Biochemist: How does a small helical protein grip a surface where charged side chains lie among patches of greasy carbon? Burying a charge without a partner is costly.

Structural biologist: That is the problem posed by our target, a ribonuclease R winged-helix domain-containing protein from the DPANN group. Nothing here is assayed: structures and effects on binding are all computed.

Biochemist: The target sequence is MSKIQLPEAELVRRTFIVKEVDLPPHVRMTKRSLLRWFALSSGLISEQESRQTVLDVLDALLYFHLSKKTTPSTKEIQSYIREKTQEEISEKLLRYHLKRLLDLNFLVRDKQSYKFNPAPNADPNDLVASFNYWISQGVHSSTKNIENALGDLTKTYL

The starting minibinder is NEEELEEEIEAMEQLDLEFDKLYRRFKKGKKVDLKKLKDILKELKKQIKKVKNKDMREIFKVLYKEVLKVYKEAKKKQQ

Structure prediction before any mutation:
């Protein structure tokens, strides 16, 4: 046994990644640049690669939900990506990317289909409201707890 | 104007898509068509000089840098 598990680690419910990234006007000019910025800032891709498969998956999810207004299966997502990129995404890799969004509660599975998780009392197609409810509020409450804990901690050194 | 901006956006997205197909081959270690990469670079240079919207010019420059890096690396590996 090389390490003892941190006792408080079992209290972790979710891990959020939020990068502080400038959003200059040129990034907003195209779907592609804005999609990359969103994925980077929300921790879905790394800084090292501008053309990652997760972007193809996000593009497919956004297309089906906002443009086609349907809830896609994995096969439909694979077909969309194949038609658009001329390359097949494996089901294993696709499920990996979908799982990351499911774990954040931003995406939900309904039988064999995937949809963005609607915010209570909001338009199901309002993805900003969905992101705010499932992600942003969790980030905010987490940072507030950290600040409060730091406040308590500093009192112990006074 | 709005119609010119839409044309600039479409041109950018078309060039990005063309490059994306070549990049996917490059990432797999396959031979890429150096002439197509060079043609994309030429068109990007033309767009950078021609476009009136400064933010569109900047995004064309970003793609140009990206394509140039791949072109140089592919040319080095394939010759």
């Amino acid at each position: 046994m090389s390490k003892i598990q941190l006792p408080e680690a079992e209290l972790v419910r979710r891990t959020f990644i939020v990068k502080e990234v400038d959003l200059p006007p040129h990034v907003r000019m195209t779907k592609r640049s804005l999609l990359r910025w969103f994925a980077l800032s929300s921790g879905l891709i790394s800084e090292q690669e501008s053309r990652q498969t997760v972007l193809d998956v996000l593009d497919a999810l956004l297309y089906f939900h906002l443009s086609k207004k349907t809830t896609p299966s994995t096969k439909e997502i694979q077909s969309y990506i194949r038609e658009k990129t001329q390359e097949e995404i494996s089901e294993k890799l696709l499920r990996y990317h979908l799982k990351r969004l499911l774990d954040l509660n931003f995406l939900v599975r309904d039988k064999q289909s995937y949809k963005f998780n609607p915010a209570p009392n909001a338009d199901p197609n309002d993805l900003v409201a969905s992101f705010n409810y499932w992600i942003s509020q969790g980030v905010h409450s987490s940072t507030k707890n950290i600040e409060n804990a730091l406040g308590d901690l500093t009192k112990t050194y006074l | 104007n709005e119609e010119e901006l839409e044309e600039e956006i479409e041109a950018m997205e078309q060039l990005d898509l063309e490059f994306d197909k070549l990049y996917r081959r490059f990432k797999k270690g396959k031979k890429v068509d150096l002439k197509k990469l060079k043609d994309i670079l030429k068109e990007l240079k033309k767009q950078i000089k021609k476009v009136k919207n400064k933010d569109m010019r900047e995004i064309f420059k970003v793609l140009y840098k990206e394509v140039l890096k791949v072109y140089k690396e592919a040319k080095k590996k394939q010759q």

Each design builds on the running best and is compared with it. What about binder Glu13 to Asn, Lys31 to Arg and Val62 to Glu?

Structural biologist: Binding is predicted to weaken greatly, with no reliable docked arrangement. Glu13, in helix 1, had touched target Thr30 and hydrogen-bonded to target Lys31's backbone. The other two, in a loop and helix 3, had no lasting contacts. The cause is unclear.

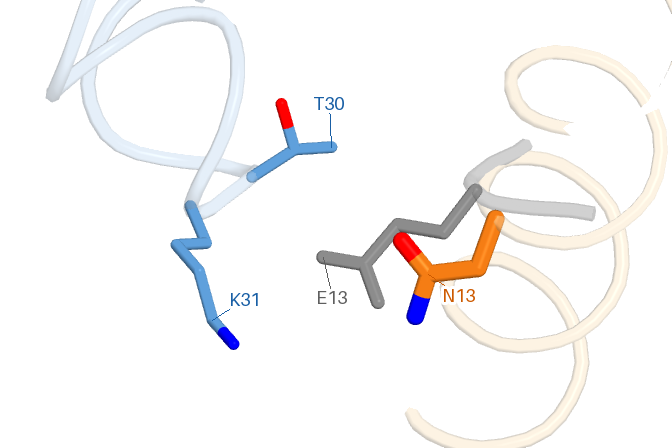
Glu13 to Asn, overlaid on the earlier pose near Thr30 and Lys31, with old side chains gray, new ones orange and target residues blue. These views use one predicted model apiece and draw its polar contacts as dashes; the text follows the consensus of the predictions, so the two can differ.

Biochemist: And Asp16 to Glu, Phe19 to Leu and Asp20 to Asn, in helix 1?

Structural biologist: The modelled interaction gets much weaker, leaving no trustworthy pose. Both aspartates had formed salt bridges with target Arg32 and Arg51, and Phe19 lay against Arg51. Lengthening one acid and neutralizing the other may disrupt that pairing.

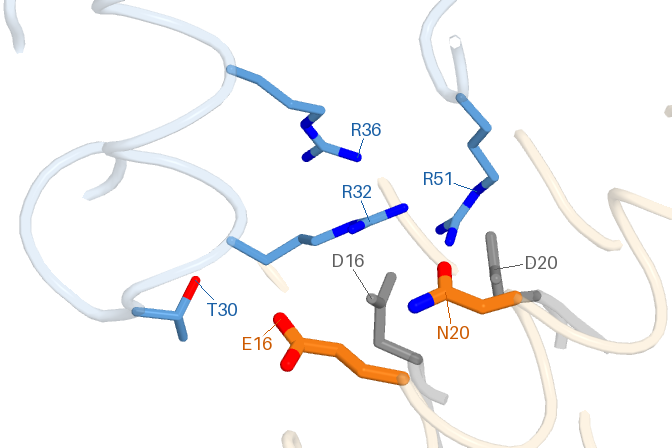
Asp16 to Glu and Asp20 to Asn, overlaid on the earlier pose near target Arg32, Arg36 and Arg51.

Biochemist: Glu2 to Gln, Lys21 to Val and Asp55 to Asn?

Structural biologist: This is predicted to strengthen binding and becomes the running best. In helix 3, Asn55 keeps the aspartate's contacts with target Pro25, His26 and Met29, where a neutral amide may be easier to bury. Val21 only grazes Thr85 and Gln86, where lysine had rested on Gln86. Position 2 stays off the interface.

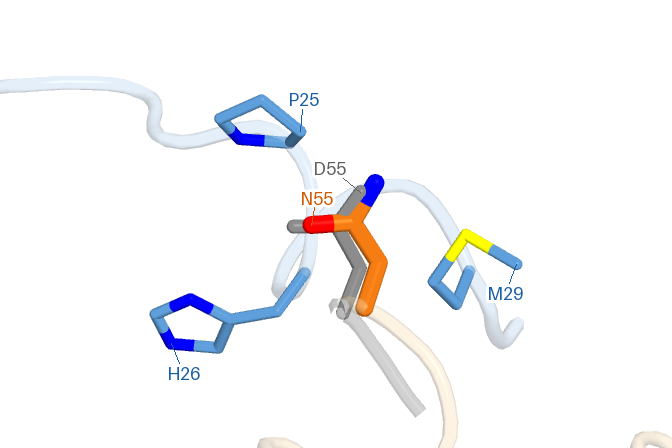
Asp55 to Asn beside target Pro25, His26 and Met29.

Biochemist: Asp16 to Ser, Asp20 to Gly and Tyr23 to Phe?

Structural biologist: Predicted binding weakens sharply, and placement becomes uncertain. The acids that paired with target Arg32, Arg36 and Arg51 are gone, and glycine can destabilize a helix. Tyr23, which lay against Arg51, also loses its hydroxyl.

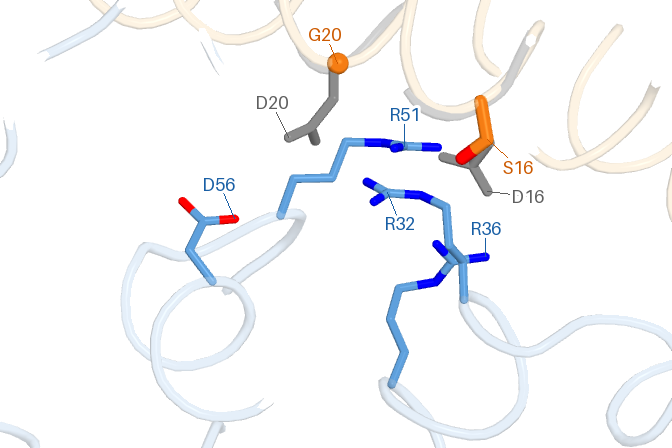
Asp16 to Ser and Asp20 to Gly, overlaid on the earlier pose near target Arg32, Arg36 and Arg51.

Biochemist: Met12 to His, Asn55 to Tyr and Met56 to Ser?

Structural biologist: The modelled interaction gets weaker. Tyr55 keeps the same neighbours, but His12 and Ser56 merely brush target Thr30 and Met29, which the methionines had covered. Lost nonpolar packing may outweigh the contacts gained elsewhere.

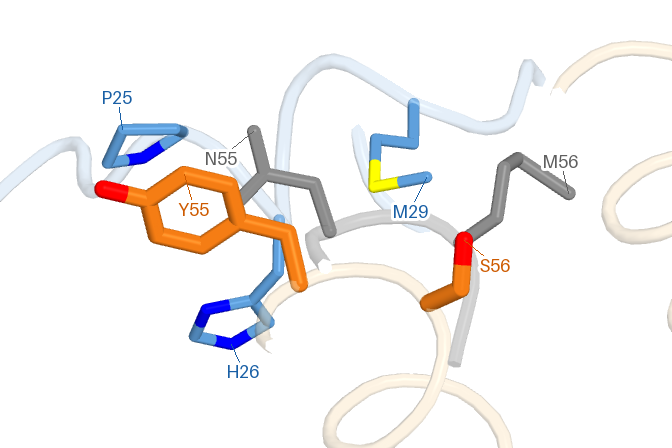
Asn55 to Tyr and Met56 to Ser beside target Pro25, His26 and Met29.

Biochemist: Ile9 to Asn, Leu17 to Phe and Glu58 to Ala?

Structural biologist: A large weakening is predicted, without a dependable pose. Ile9 had skimmed target Met29 and Thr30, Leu17 met Arg32, and Glu58 met His26. Added polarity, added bulk or lost reach could each be responsible.

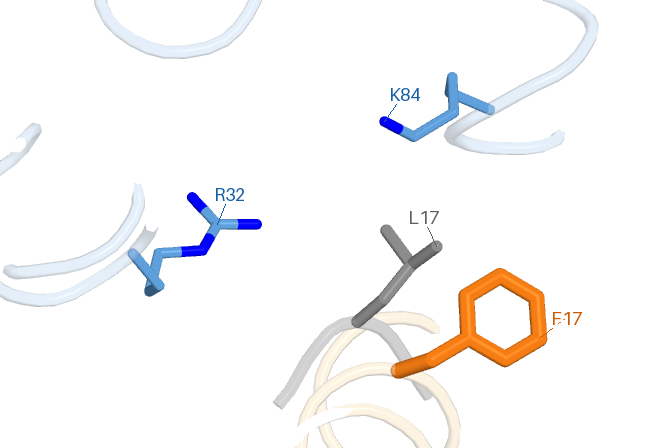
Leu17 to Phe near target Arg32 and Lys84.

Biochemist: Leu17 to Tyr, Phe19 to Lys and Arg24 to Leu?

Structural biologist: These are predicted to weaken binding greatly, and docking is unresolved. Leucine cannot replace Arg24's salt bridge to target Asp56, lysine puts positive charge where Phe19 met Arg51, and tyrosine adds bulk where Leu17 met Arg32.

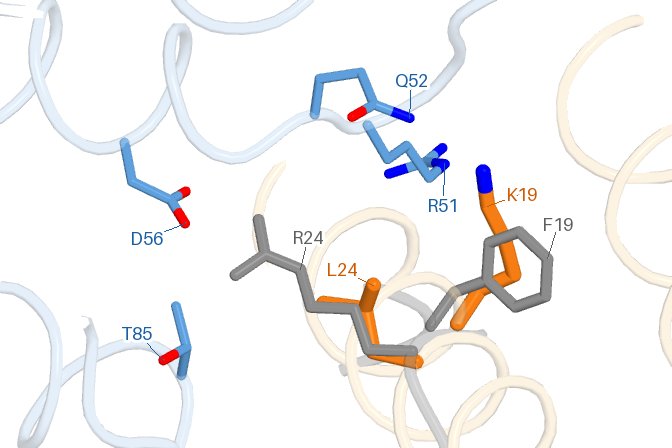
Arg24 to Leu and Phe19 to Lys, overlaid on the earlier pose near target Arg51 and Asp56.

Biochemist: Glu13 to Asn, Met56 to Leu and Ile59 to Leu?

Structural biologist: The modelled interaction gets stronger, and all three carry forward. Asn13 hydrogen-bonds to the backbone of target Arg32 as well as Lys31. Leu59 settles against His26, Thr30 and Ser33, whereas isoleucine made only glancing contacts, though Leu56 touches Met29 less than methionine did. Evidently Asn13 is tolerated in this company.

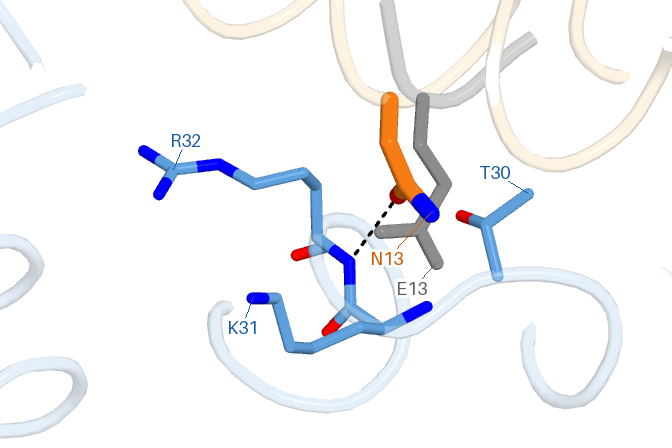
Glu13 to Asn beside target Thr30, Lys31 and Arg32.

Biochemist: Gln14 to Glu and Glu58 to Ile?

Structural biologist: Stronger binding is predicted, so both substitutions stay. Position 14 has no steady partner before or after. Ile58, in helix 3, meets target His26 as glutamate did, perhaps covering the ring without burying a charge.

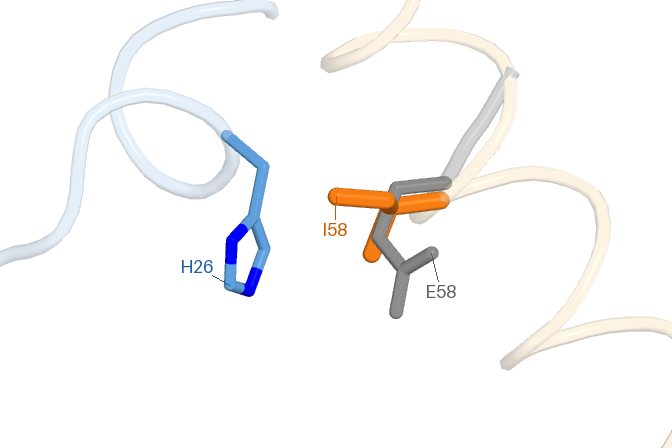
Glu58 to Ile beside target His26.

Biochemist: Met12 to Val, Leu59 to Arg and Glu66 to Arg?

Structural biologist: The modelled interaction gets far weaker. Val12 still meets target Thr30, and Arg59 hydrogen-bonds to His26, but both new arginines in helix 3 approach Arg36, suggesting repulsion. Target Arg51 loses its salt bridges to binder positions 16 and 66.

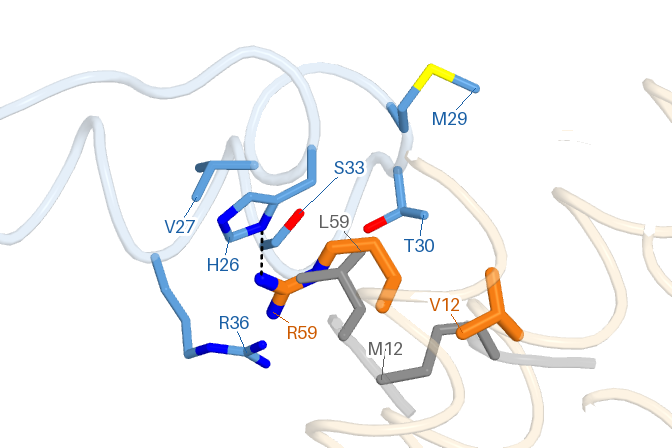
Leu59 to Arg and Met12 to Val near target His26, Thr30 and Arg36.

Biochemist: Asp20 to Ala, Arg24 to Gln and Arg25 to Met?

Structural biologist: Binding is predicted to weaken severely, with no convincing pose. Neutral replacements cannot sustain Asp20's salt bridges to target Arg32 and Arg51, or Arg24's to Asp56. Arg25 had only grazed Glu87.

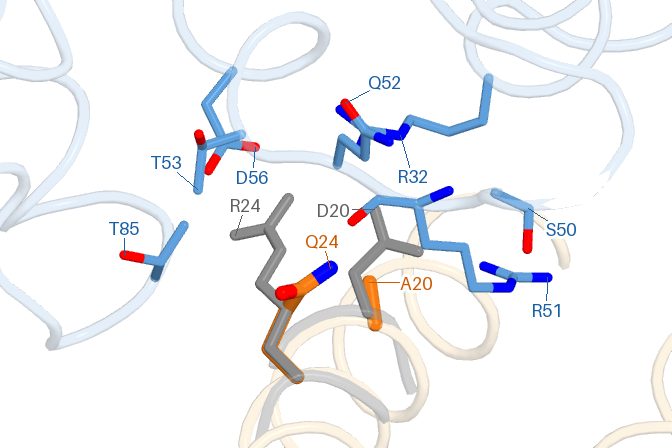
Arg24 to Gln and Asp20 to Ala, overlaid on the earlier pose near target Arg32, Arg51 and Asp56.

Biochemist: Leu17 to Ile, Asp20 to Ser and Leu56 to Met?

Structural biologist: Much weaker binding is predicted. Ser20 hydrogen-bonds to target Arg51, probably a poor exchange for aspartate's salt bridges. Position 17 moves from Lys84 to Arg32, and Met56's fuller contact with Met29 and Thr30 does not compensate.

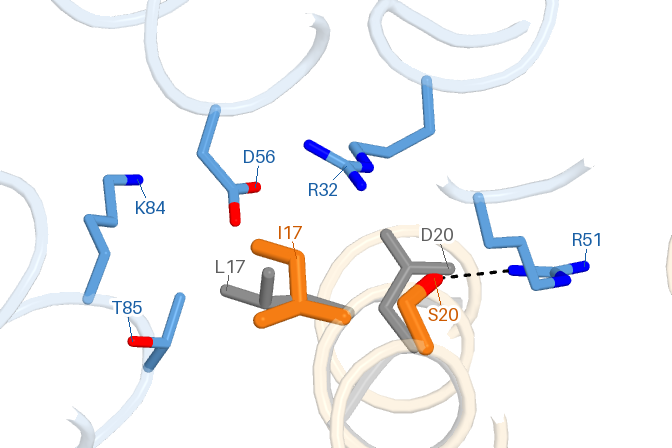
Asp20 to Ser and Leu17 to Ile near target Arg32, Arg51 and Lys84.

Biochemist: Asp20 to Gly, Leu59 to Tyr and Glu66 to Pro?

Structural biologist: The modelled interaction weakens drastically, and no pose is credible. Two acidic partners of target Arg51 give way to residues that disfavor helices, while tyrosine may crowd leucine's place beside His26, Thr30 and Ser33.

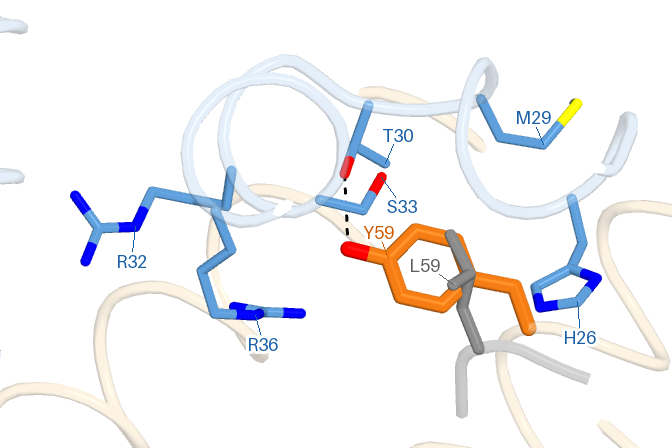
Leu59 to Tyr near target His26, Thr30 and Ser33.

Biochemist: Asp16 to Trp, Val21 to Gln and Leu63 to Glu?

Structural biologist: Predicted binding gets far weaker, and the binder shifts. Trp16 still meets target Arg32 but cannot form aspartate's salt bridges with Arg36 and Arg51. Gln21 loses valine's contacts with Thr85 and Glu87. Glu63 just brushes Arg32, where leucine brushed Arg51.

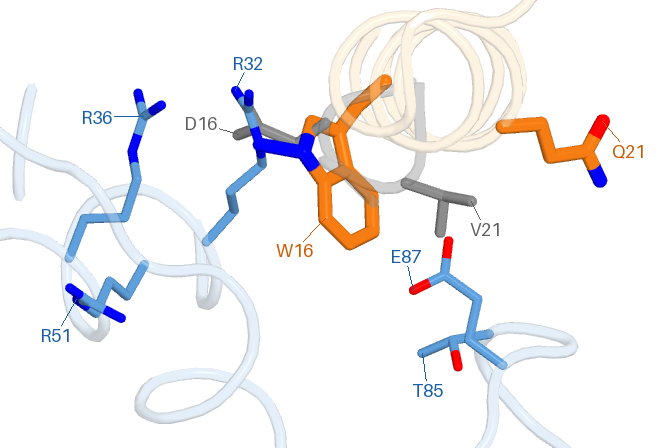
Asp16 to Trp and Val21 to Gln near target Arg32, Arg36, Arg51 and Thr85.

Biochemist: Leu17 to Gln, Ile58 to Met and Glu66 to Asp?

Structural biologist: This is predicted to weaken binding greatly. Gln17 trades packing on target Lys84 for a hydrogen bond to its backbone, and Met58 still meets His26. Asp66 loses the Arg51 salt bridge, probably being too short, and Asn13's backbone hydrogen bonds disappear.

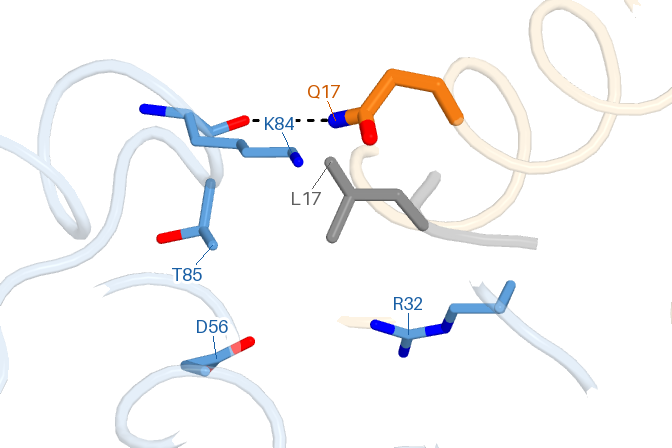
Leu17 to Gln near target Arg32 and Lys84.

Biochemist: Leu44 to Ala, Val62 to Glu and Leu68 to Met?

Structural biologist: The modelled interaction gets stronger, giving a new running best. Glu62 reaches from helix 3 to hydrogen-bond with target His26, which valine could not do. Positions 44 and 68 stay off the interface. That bond may explain the gain, though Glu62 also appeared in the much poorer first design.

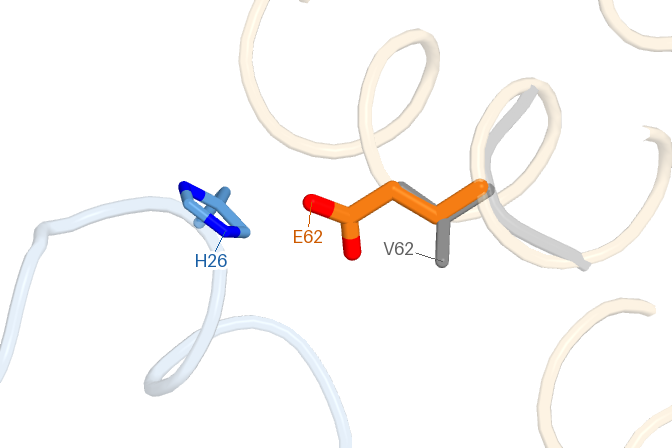
Val62 to Glu beside target His26.

Biochemist: Which design is best overall?

Structural biologist: That last one, predicted to bind far more strongly than the start, with a confidently modelled interface. Its sequence is NQEELEEEIEAMNELDLEFDVLYRRFKKGKKVDLKKLKDILKEAKKQIKKVKNKNLRILFKELYKEVMKVYKEAKKKQQ

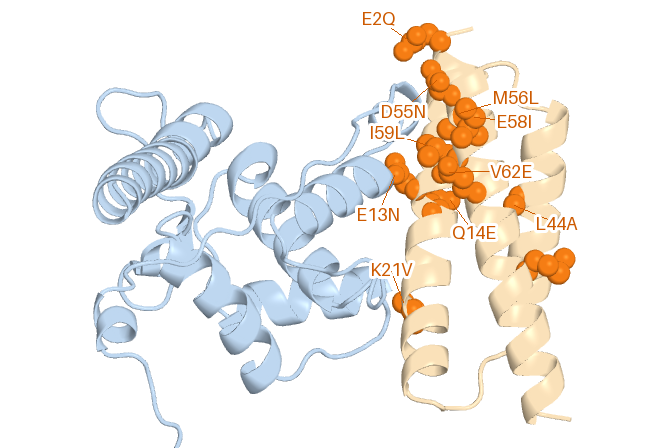
The final complex, with the target pale blue, the binder pale orange and side chains differing from the start as orange spheres.

Biochemist: So what does this target want?

Structural biologist: The predictions favor acids facing its arginines: binder Asp16 and Asp20, plus the longer Glu66, with Phe19 and Tyr23 against Arg51. Binder Arg24 pairs with target Asp56, Asn13 bonds to backbone, and Leu17 and Val21 add packing. Around the target's Pro25 to Ser33 stretch, they favor nonpolar Met12, Ile58 and Leu59, neutral Asn55, and Glu62 as a partner for His26.

They disfavor removing those acids, placing positive charge near target Arg36, and putting glycine or proline in the contact helices. Since substitutions always come in groups, each individual preference remains an inference.